# Binding a helix and its neighboring loops on a GNAT acetyltransferase

Small side chains and exposed backbone give a binder little to grip, and nearby charges are costly to bury without a partner. This site on a GNAT family acetyltransferase from Alphaproteobacteria poses both problems, with a helix bearing alanine, proline and glycine beside polar loops. The starting design is a 64-residue minibinder that meets the site mainly with its strands and loops. All structures and binding outcomes here are computed predictions, with no experimental measurements behind them.

Target sequence: MAQGFRPIRDDEIDTVIALWDRAGMTRPWNPPRADIEAIRANPKSALLVACADGVPVASVVVEDGGHRAWVYYLCADPARRGEGWGGRAMAAAEDWARAHGHTKLQLLVRRSNAPVMGFYEHLGYEESAVAVLQKWLDPERERAFRENPDAH

Starting binder sequence: KEFTVTPIKKLNNDEYIYLYIKDDDGYEYHATFKKEDKIYELYDEASGETEEFDSLEDLLDFIA

Modelled complex:
Amino acid sequence: MAQGFRPIRDDEIDTVIALWDRAGMTRPWNPPRADIEAIRANPKSALLVACADGVPVASVVVEDGGHRAWVYYLCADPARRGEGWGGRAMAAAEDWARAHGHTKLQLLVRRSNAPVMGFYEHLGYEESAVAVLQKWLDPERERAFRENPDAH
Amino acid sequence: KEFTVTPIKKLNNDEYIYLYIKDDDGYEYHATFKKEDKIYELYDEASGETEEFDSLEDLLDFIA
């Protein structure tokens, strides 16, 4: 796997969760162990991890959605900002997607995260001419989200 | 520490000036200047979110 990225191992789950914590990616309402276990149980997804000096320093989730391949949860150790781990993780995700028969890799970014567009443009990504639409399928979850003052 | 800050003109629009930042060790960073608010925003590779700064100097101090 490119740049030392390969699927997460059983003995790395706690240290990857610690990486996600240091990076500010964990939330109390989204338990990370459950997310990791679901990703590992799905044969069409992978949590790819790279280590330096024996510890995880970057990770990325890549998923074969059938029609398209997708990236989620790109993460790098905050102590190593600027070292290029994000670009290496994306290269590994691209290799994984290619090996699973995909010619295109996609991701979603929040519109409020304007500078990330520079990062992905530098890696050769471009914005597609589509809108992403959603519908809440659970009215109680929708109400809770809309009543959260930080949701807007 | 020395930085090179280069605008990425192809990405610039009415809202943002896009900035590519490289330090003298070869580390690379991606940022924007938000014109309306006059705020600098740095893409944080760790969290995947942004960090806001009132000046370019403050941003460069953060990544130094």
């Amino acid at each position: 796997m490119a740049q030392g990225f390969r699927p997460i191992r059983d003995d790395e789950i706690d240290t990857v969760i610690a990486l996600w914590d240091r990076a500010g990616m964990t939330r109390p309402w989204n338990p990370p162990r459950a997310d990791i276990e679901a990703i590992r149980a799905n044969p069409k997804s992978a949590l790819l991890v790279a280590c330096a000096d024996g510890v995880p320093v970057a990770s990325v989730v890549v998923e074969d959605g059938g029609h398209r391949a997708w990236v989620y949860y790109l993460c790098a150790d905050p102590a190593r900002r600027g070292e290029g781990w994000g670009g290496r993780a994306m290269a590994a995700a691209e290799d994984w997607a290619r090996a699973h028969g995909h010619t295109k890799l996609q991701l979603l970014v929040r519109r409020s995260n304007a500078p990330v567009m520079g990062f992905y443009e530098h890696l050769g990504y471009e914005e597609s001419a589509v809108a992403v639409l959603q519908k809440w399928l659970d009215p109680e979850r929708e109400r809770a989200f809309r009543e959260n003052p930080d949701a807007h | 520490k020395e930085f090179t800050v280069t605008p990425i003109k192809k990405l610039n629009n009415d809202e943002y000036i896009y900035l590519y930042i490289k330090d003298d060790d070869g580390y690379e960073y991606h940022a924007t200047f938000k014109k309306e608010d006059k705020i600098y925003e740095l893409y944080d590779e760790a969290s995947g979110e942004t960090e806001e700064f009132d000046s370019l100097e403050d941003l460069l101090d953060f990544i130094a």

Every mutation is in the binder. Each variant is made from the best design so far and compared with it.

## Contacts along the target helix

What does L11->A do in a binder loop? It is predicted to weaken binding. L11 rests against target E121, and with alanine the complex has no reliable modelled arrangement. Leucine probably covers the nonpolar stem of the glutamate, which a methyl group would struggle to reach. The starting design stays.

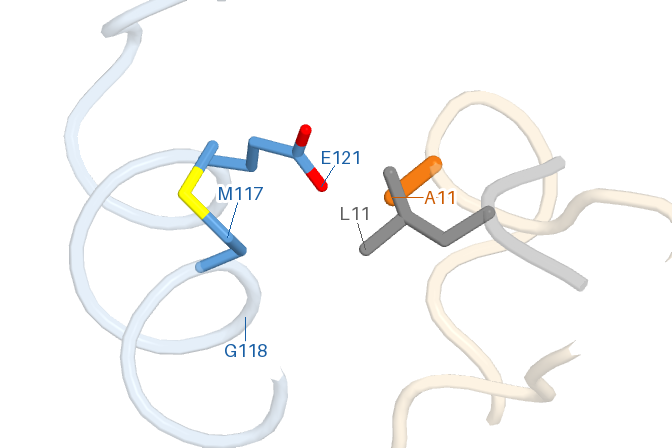
L11->A is shown with the old side chain in gray, the new one in orange, and target M117, G118 and E121 in blue. The close-ups each come from a single predicted structure, whose polar contacts are dashed; only those that persist from model to model count as bonds in the text.

How does A31->W fare in the third strand? The predicted effect is strongly negative. A31 only grazes target P115, and the tryptophan variant cannot be placed with confidence. The large ring may crowd the interface or disturb the binder's own fold, so alanine remains.

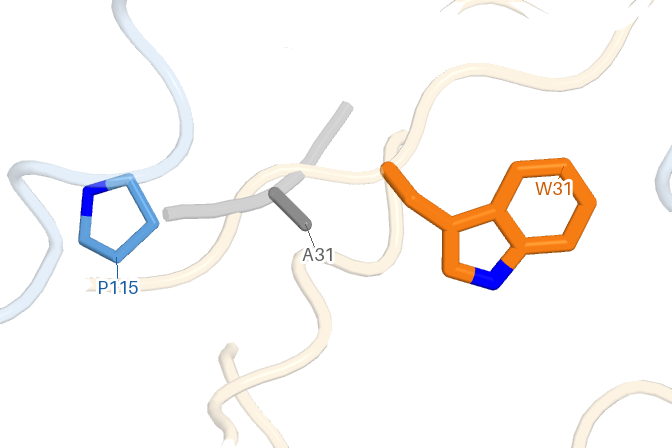
A31->W appears beside target P115.

What happens when T32->A, E41->M, A46->G and T50->S are made together? This variant is expected to be a stronger binder and becomes the best design so far. On neighboring binder strands, A32 and S50 still meet target P115 but give up target A114 and N113, respectively. M41 covers both A114 and P115, whereas glutamate reached only the proline. In the binder loop, G46 trades packing against target A23 and P78 for glancing contacts.

Elsewhere, binder E45 gains a hydrogen bond to the backbone of target G86, and binder Y18 loses its bond to that of A114. Methionine plausibly suits the nonpolar alanine and proline better than a charge does, but no single mutation can take the credit.

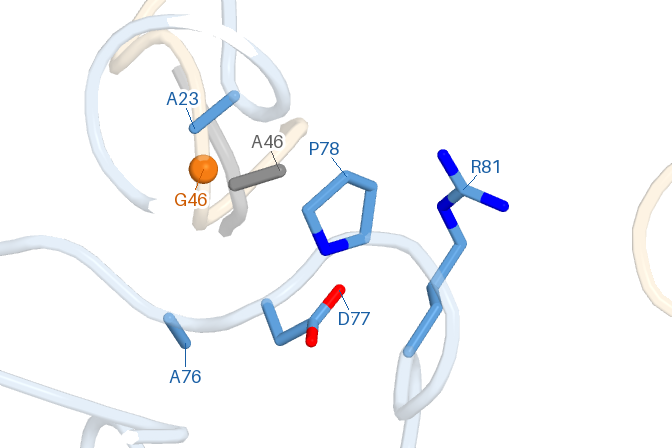
A46->G is drawn with target A23, A76, D77, P78 and R81.

What follows from H30->Y in the third strand? The mutation is expected to reduce affinity and is dropped. H30 hydrogen-bonds to the backbone of target G118 and lies against G118, F119 and H122, while tyrosine holds only F119 and H122. Binder I8 picks up G118, but binder Y43 leaves F119, and the backbone bonds from binder S47 and G48 to target A23 and N113 disappear. The longer side chain may be shifting the sheet.

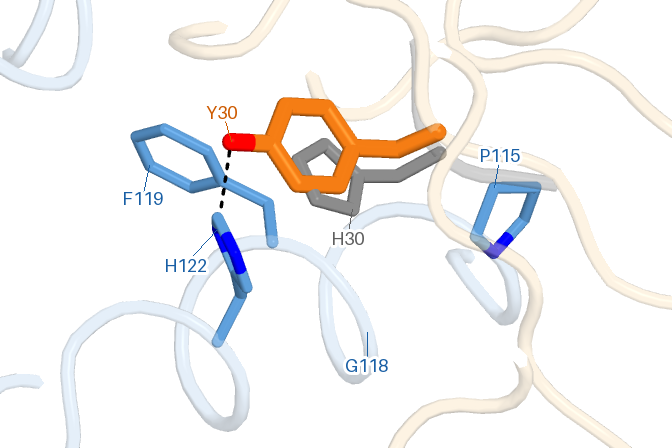
H30->Y is shown with target P115, G118, F119 and H122.

How does H30->F compare at the same position? It is predicted to strengthen binding and is carried forward. Phenylalanine gives up histidine's hydrogen bond yet stays against target G118, F119 and H122. Binder I8 also reaches G118, and binder E28 gains a hydrogen bond to H122. Glycine leaves a helix surface open to a flat ring, and the contrast with tyrosine suggests that an added hydroxyl fits poorly here.

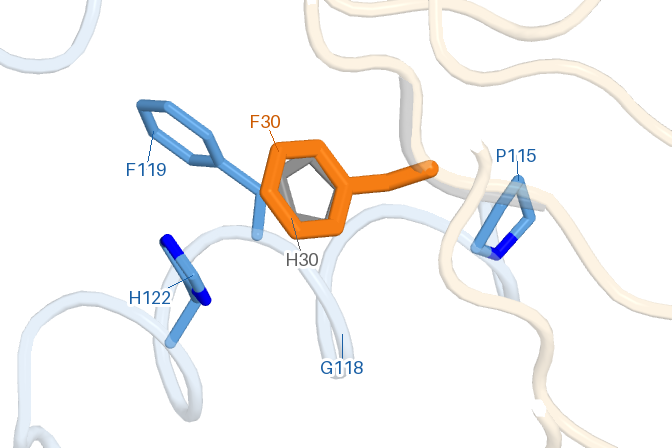
H30->F is shown with target P115, G118, F119 and H122.

What does L11->Q do in the binder loop? The variant is expected to be a much weaker binder, so leucine stays. In the best design so far, L11 lies against target M117 and E121, whereas glutamine only brushes E121. Binder Y18 gains contact with target G118, but the bond from binder E28 to target H122 is lost. Together with the alanine result, this suggests that the position needs both reach and nonpolar character.

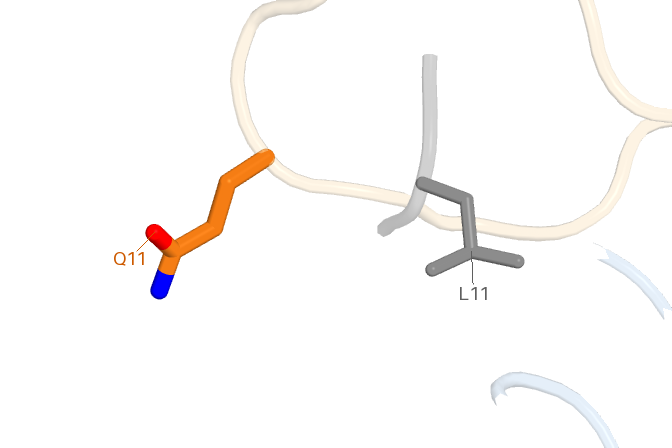
L11->Q is shown with the old binder laid onto the new pose and no target residue near enough to draw.

## The sheet, the target's R81 loop and the start of its helix

What is the effect of Y29->Q in the third strand? It is predicted to weaken binding greatly and is set aside. Y29 lies across target R81 and G82, and no dependable pose emerges with glutamine. A broad ring probably covers the arginine stem and exposed glycine backbone in a way that a flexible amide cannot.

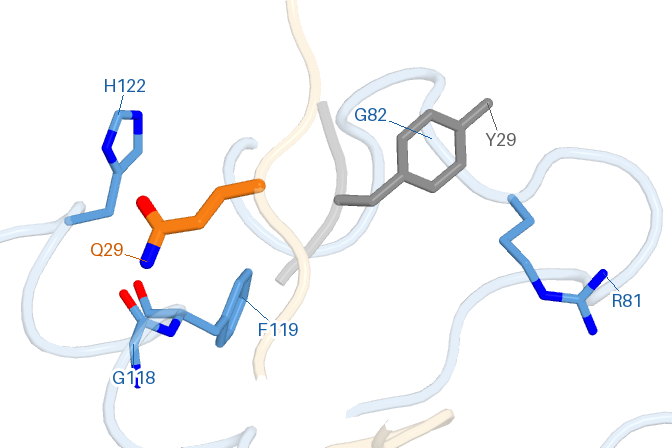
The Y29->Q variant is laid onto the earlier design's pose, with target R81, G82, G118, F119 and H122.

How does M41->F fare in the fourth strand? The predicted effect is negative, and methionine is retained. M41 spans target A114 and P115, while phenylalanine meets only P115. Binder Y16 and Y18 gain contact with that proline as binder S50 loses it, and Y18 swaps its packing on A114 for a hydrogen bond to the backbone there. A flexible chain may follow this surface better than a rigid ring.

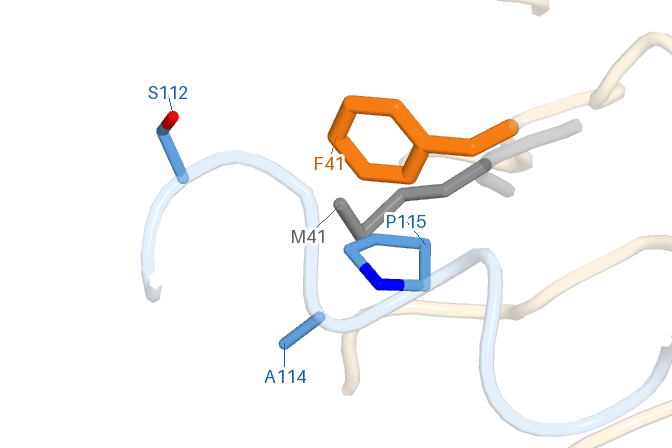
M41->F appears with target S112, A114 and P115.

What comes of F62->D in the binder's helix? Predicted affinity is essentially unchanged, and F62 stays. Phenylalanine leans on target R81, whereas D62 makes a salt bridge and a backbone hydrogen bond with it. The new polar interactions may only repay the lost packing and the cost of stripping water from the charges.

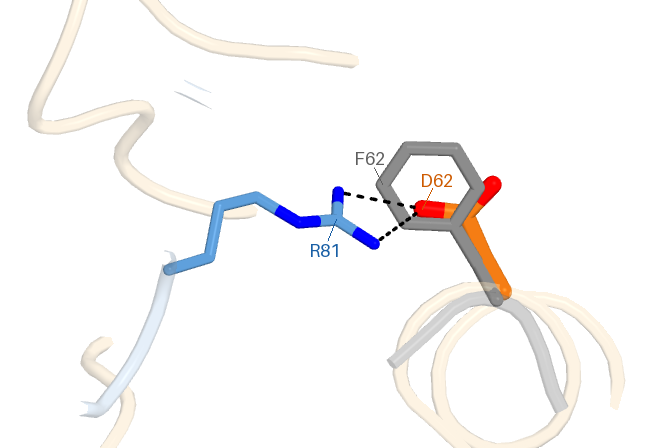
F62->D is drawn beside target R81.

What do Y16->I, Y27->W, M41->V and Y43->V do together across the sheet? They are expected to reduce affinity sharply, and none is kept. Beforehand, Y16 touches target A114, Y27 covers target G82 and E83, M41 spans target A114 and P115, and Y43 meets target P115, V116 and F119. The variant has no trustworthy pose. Shorter, branched side chains may leave the helix uncovered, but their effect cannot be separated from that of the tryptophan.

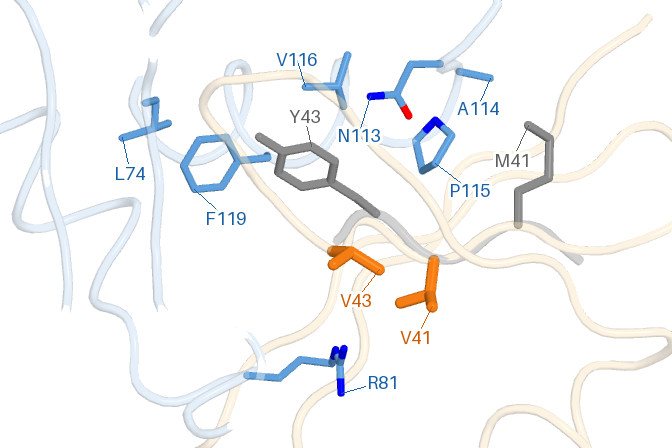
Y43->V and M41->V are shown with the variant laid onto the earlier design's pose, beside target L74, R81, N113, A114, P115, V116 and F119.

## The binder's loops and adjoining strands

What does K10->F do in its loop? The predicted effect is strongly negative, so lysine stays. K10 both rests against target E121 and forms a salt bridge with it, and phenylalanine preserves only the packing. Binder E45, S47 and E49 gain contacts with target G86, N113 and G24, respectively, while binder S50 leaves target P115. These gains apparently cannot replace the charge pair.

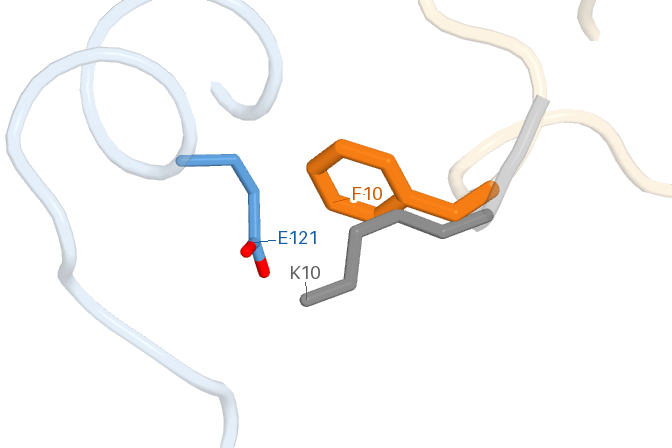
K10->F is shown beside target E121.

How does the combination Y27->H, F30->Y, S47->G and S50->V fare? It is predicted to weaken binding substantially and is discarded. H27 still meets target G82 and E83, and Y30 still meets target G118, F119 and H122. Loop position 47 remains a marginal contact, and V50 reaches target N113 as well as P115. Binder Y18 loses target A114, and binder E28 loses its bond to H122. Tyrosine at position 30 is a suspect given its earlier result, but these modest contact changes do not explain so large a drop.

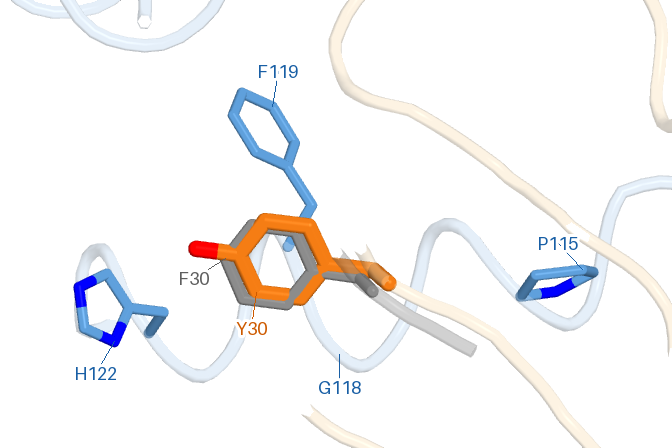
F30->Y is drawn with target P115, G118, F119 and H122.

What happens with K10->P in the loop? A far weaker binder is expected, and K10 is again retained. Proline loses the salt bridge and scarcely reaches target E121, although binder I8 now touches that residue. Binder Y18 shifts its packing from target A114 to P115 while bonding to the A114 backbone, binder F30 leaves target G118, and binder E28 loses its bond to target H122. Proline may reshape the loop, but both replacements so far point to the missing positive charge.

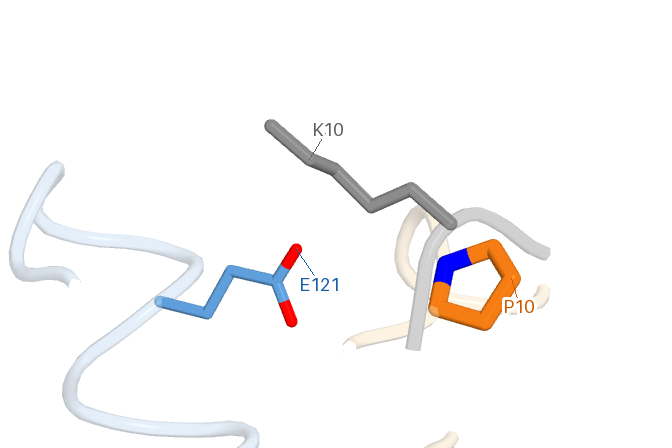
K10->P appears beside target E121.

What does G46->A, a return to the starting loop residue, do? It is expected to enhance affinity, and this variant becomes the best design so far. Glycine only skims target A23, M25, L74, C75 and A76, whereas alanine settles against target A23 and P78. Binder Y29 and F62 lose contact with target R81. The methyl group probably fills a small gap and may steady the loop. Evidently a favorable combination can include a mutation that is worth undoing later.

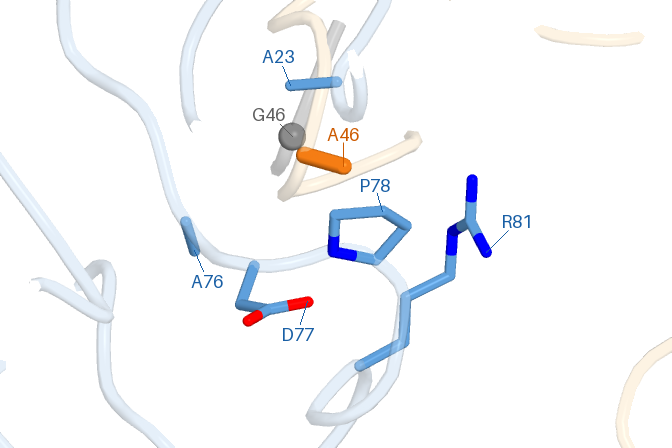
G46->A is shown with target A23, A76, D77, P78 and R81.

## Across the face of the binder's sheet

What results from Y20->N, Y27->L, L42->E and E45->R together? The predicted effect is severely negative, and the set is dropped. In the best design so far, Y20 lies against target H122, Y27 covers target G82 and E83, L42 grazes target P115, and loop residue E45 pairs its backbone with that of target A76. The variant cannot be positioned reliably. Lost aromatic surface or altered charges could be responsible, and no mutation is isolated.

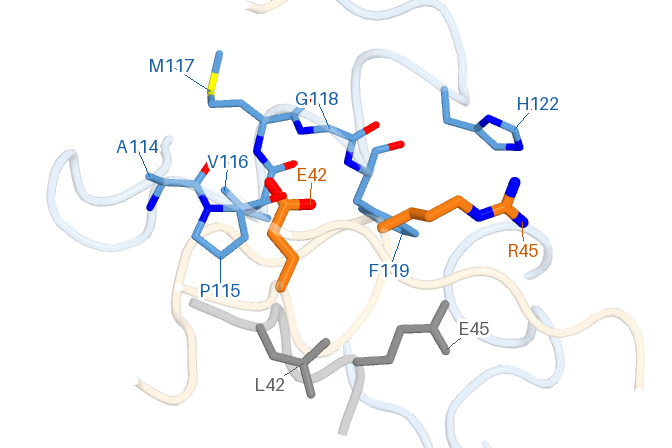
E45->R and L42->E are shown with the variant laid onto the earlier design's pose, beside target A114, P115, V116, M117, G118, F119 and H122.

How does K34->S fare in the third strand? It is predicted to weaken binding, so K34 remains. Neither lysine nor serine makes a lasting contact with the target, and the interface therefore offers no explanation.

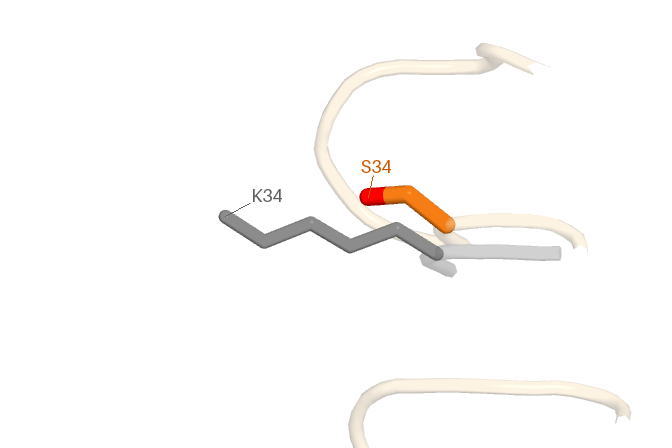
K34->S is shown with no target residue close enough to draw.

What do K10->N, F30->W, M41->V and L42->W do in combination? They are expected to reduce affinity greatly and are not adopted. N10 offers target E121 a hydrogen bond in place of packing and a salt bridge. W30 keeps the ring contacts with target G118, F119 and H122 and adds a bond to the G118 backbone. V41 holds target P115 but loses A114, and W42 meets target R81, whereas leucine only brushed P115. Binder A32 also loses a contact with target A114, and binder E45 loses its backbone bond to target A76. The missing charge at position 10 fits the earlier results, though the other mutations may contribute.

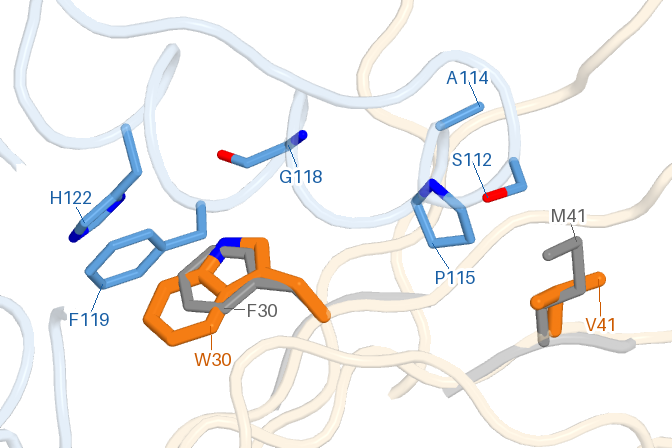
F30->W and M41->V are drawn with target S112, A114, P115, G118, F119 and H122.

## The whole interface

The best design overall carries H30->F, T32->A, E41->M and T50->S. It is expected to be a much stronger binder than the starting design, and its interface is modelled with confidence.

Final binder sequence: KEFTVTPIKKLNNDEYIYLYIKDDDGYEYFAAFKKEDKIYMLYDEASGESEEFDSLEDLLDFIA

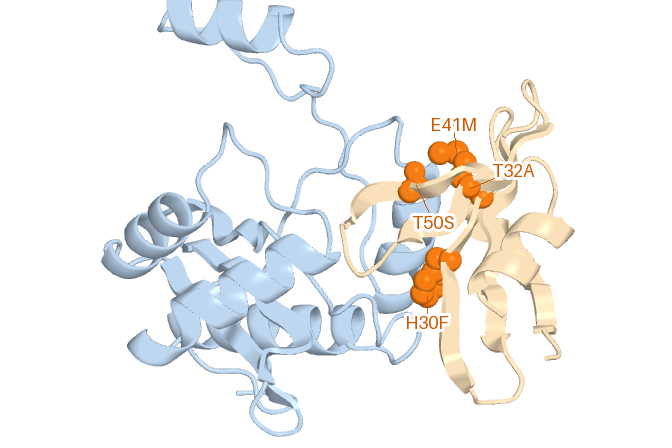
The whole final complex shows the target in pale blue and the binder in pale orange, with side chains that differ from the start as orange spheres.

The predictions favor a close, largely nonpolar cover over the target helix, with a charge pair at its edge. Binder position 10 is best served by lysine opposite target E121, position 11 by leucine against target M117 and E121, and position 30 by phenylalanine over target G118, F119 and H122. Around target A114 and P115, they favor flexible M41 alongside small A32 and S50, although these were introduced only as a group. Binder Y16, Y18, Y20 and Y43 complete the cover, with their individual contributions untested.

Toward the target loops, the predictions favor aromatic Y29 over target G82 and the methyl group of A46 against target A23 and P78. The modelled interface also keeps backbone bonds from binder E28, E45 and G48 to target G82, A76 and N113, and a salt bridge from binder D44 to target R81. The changes to avoid in the binder are removing the charge at 10, a short or polar residue at 11, an amide in place of the ring at 29, a ring hydroxyl at 30, great bulk at 31 and a rigid ring at 41.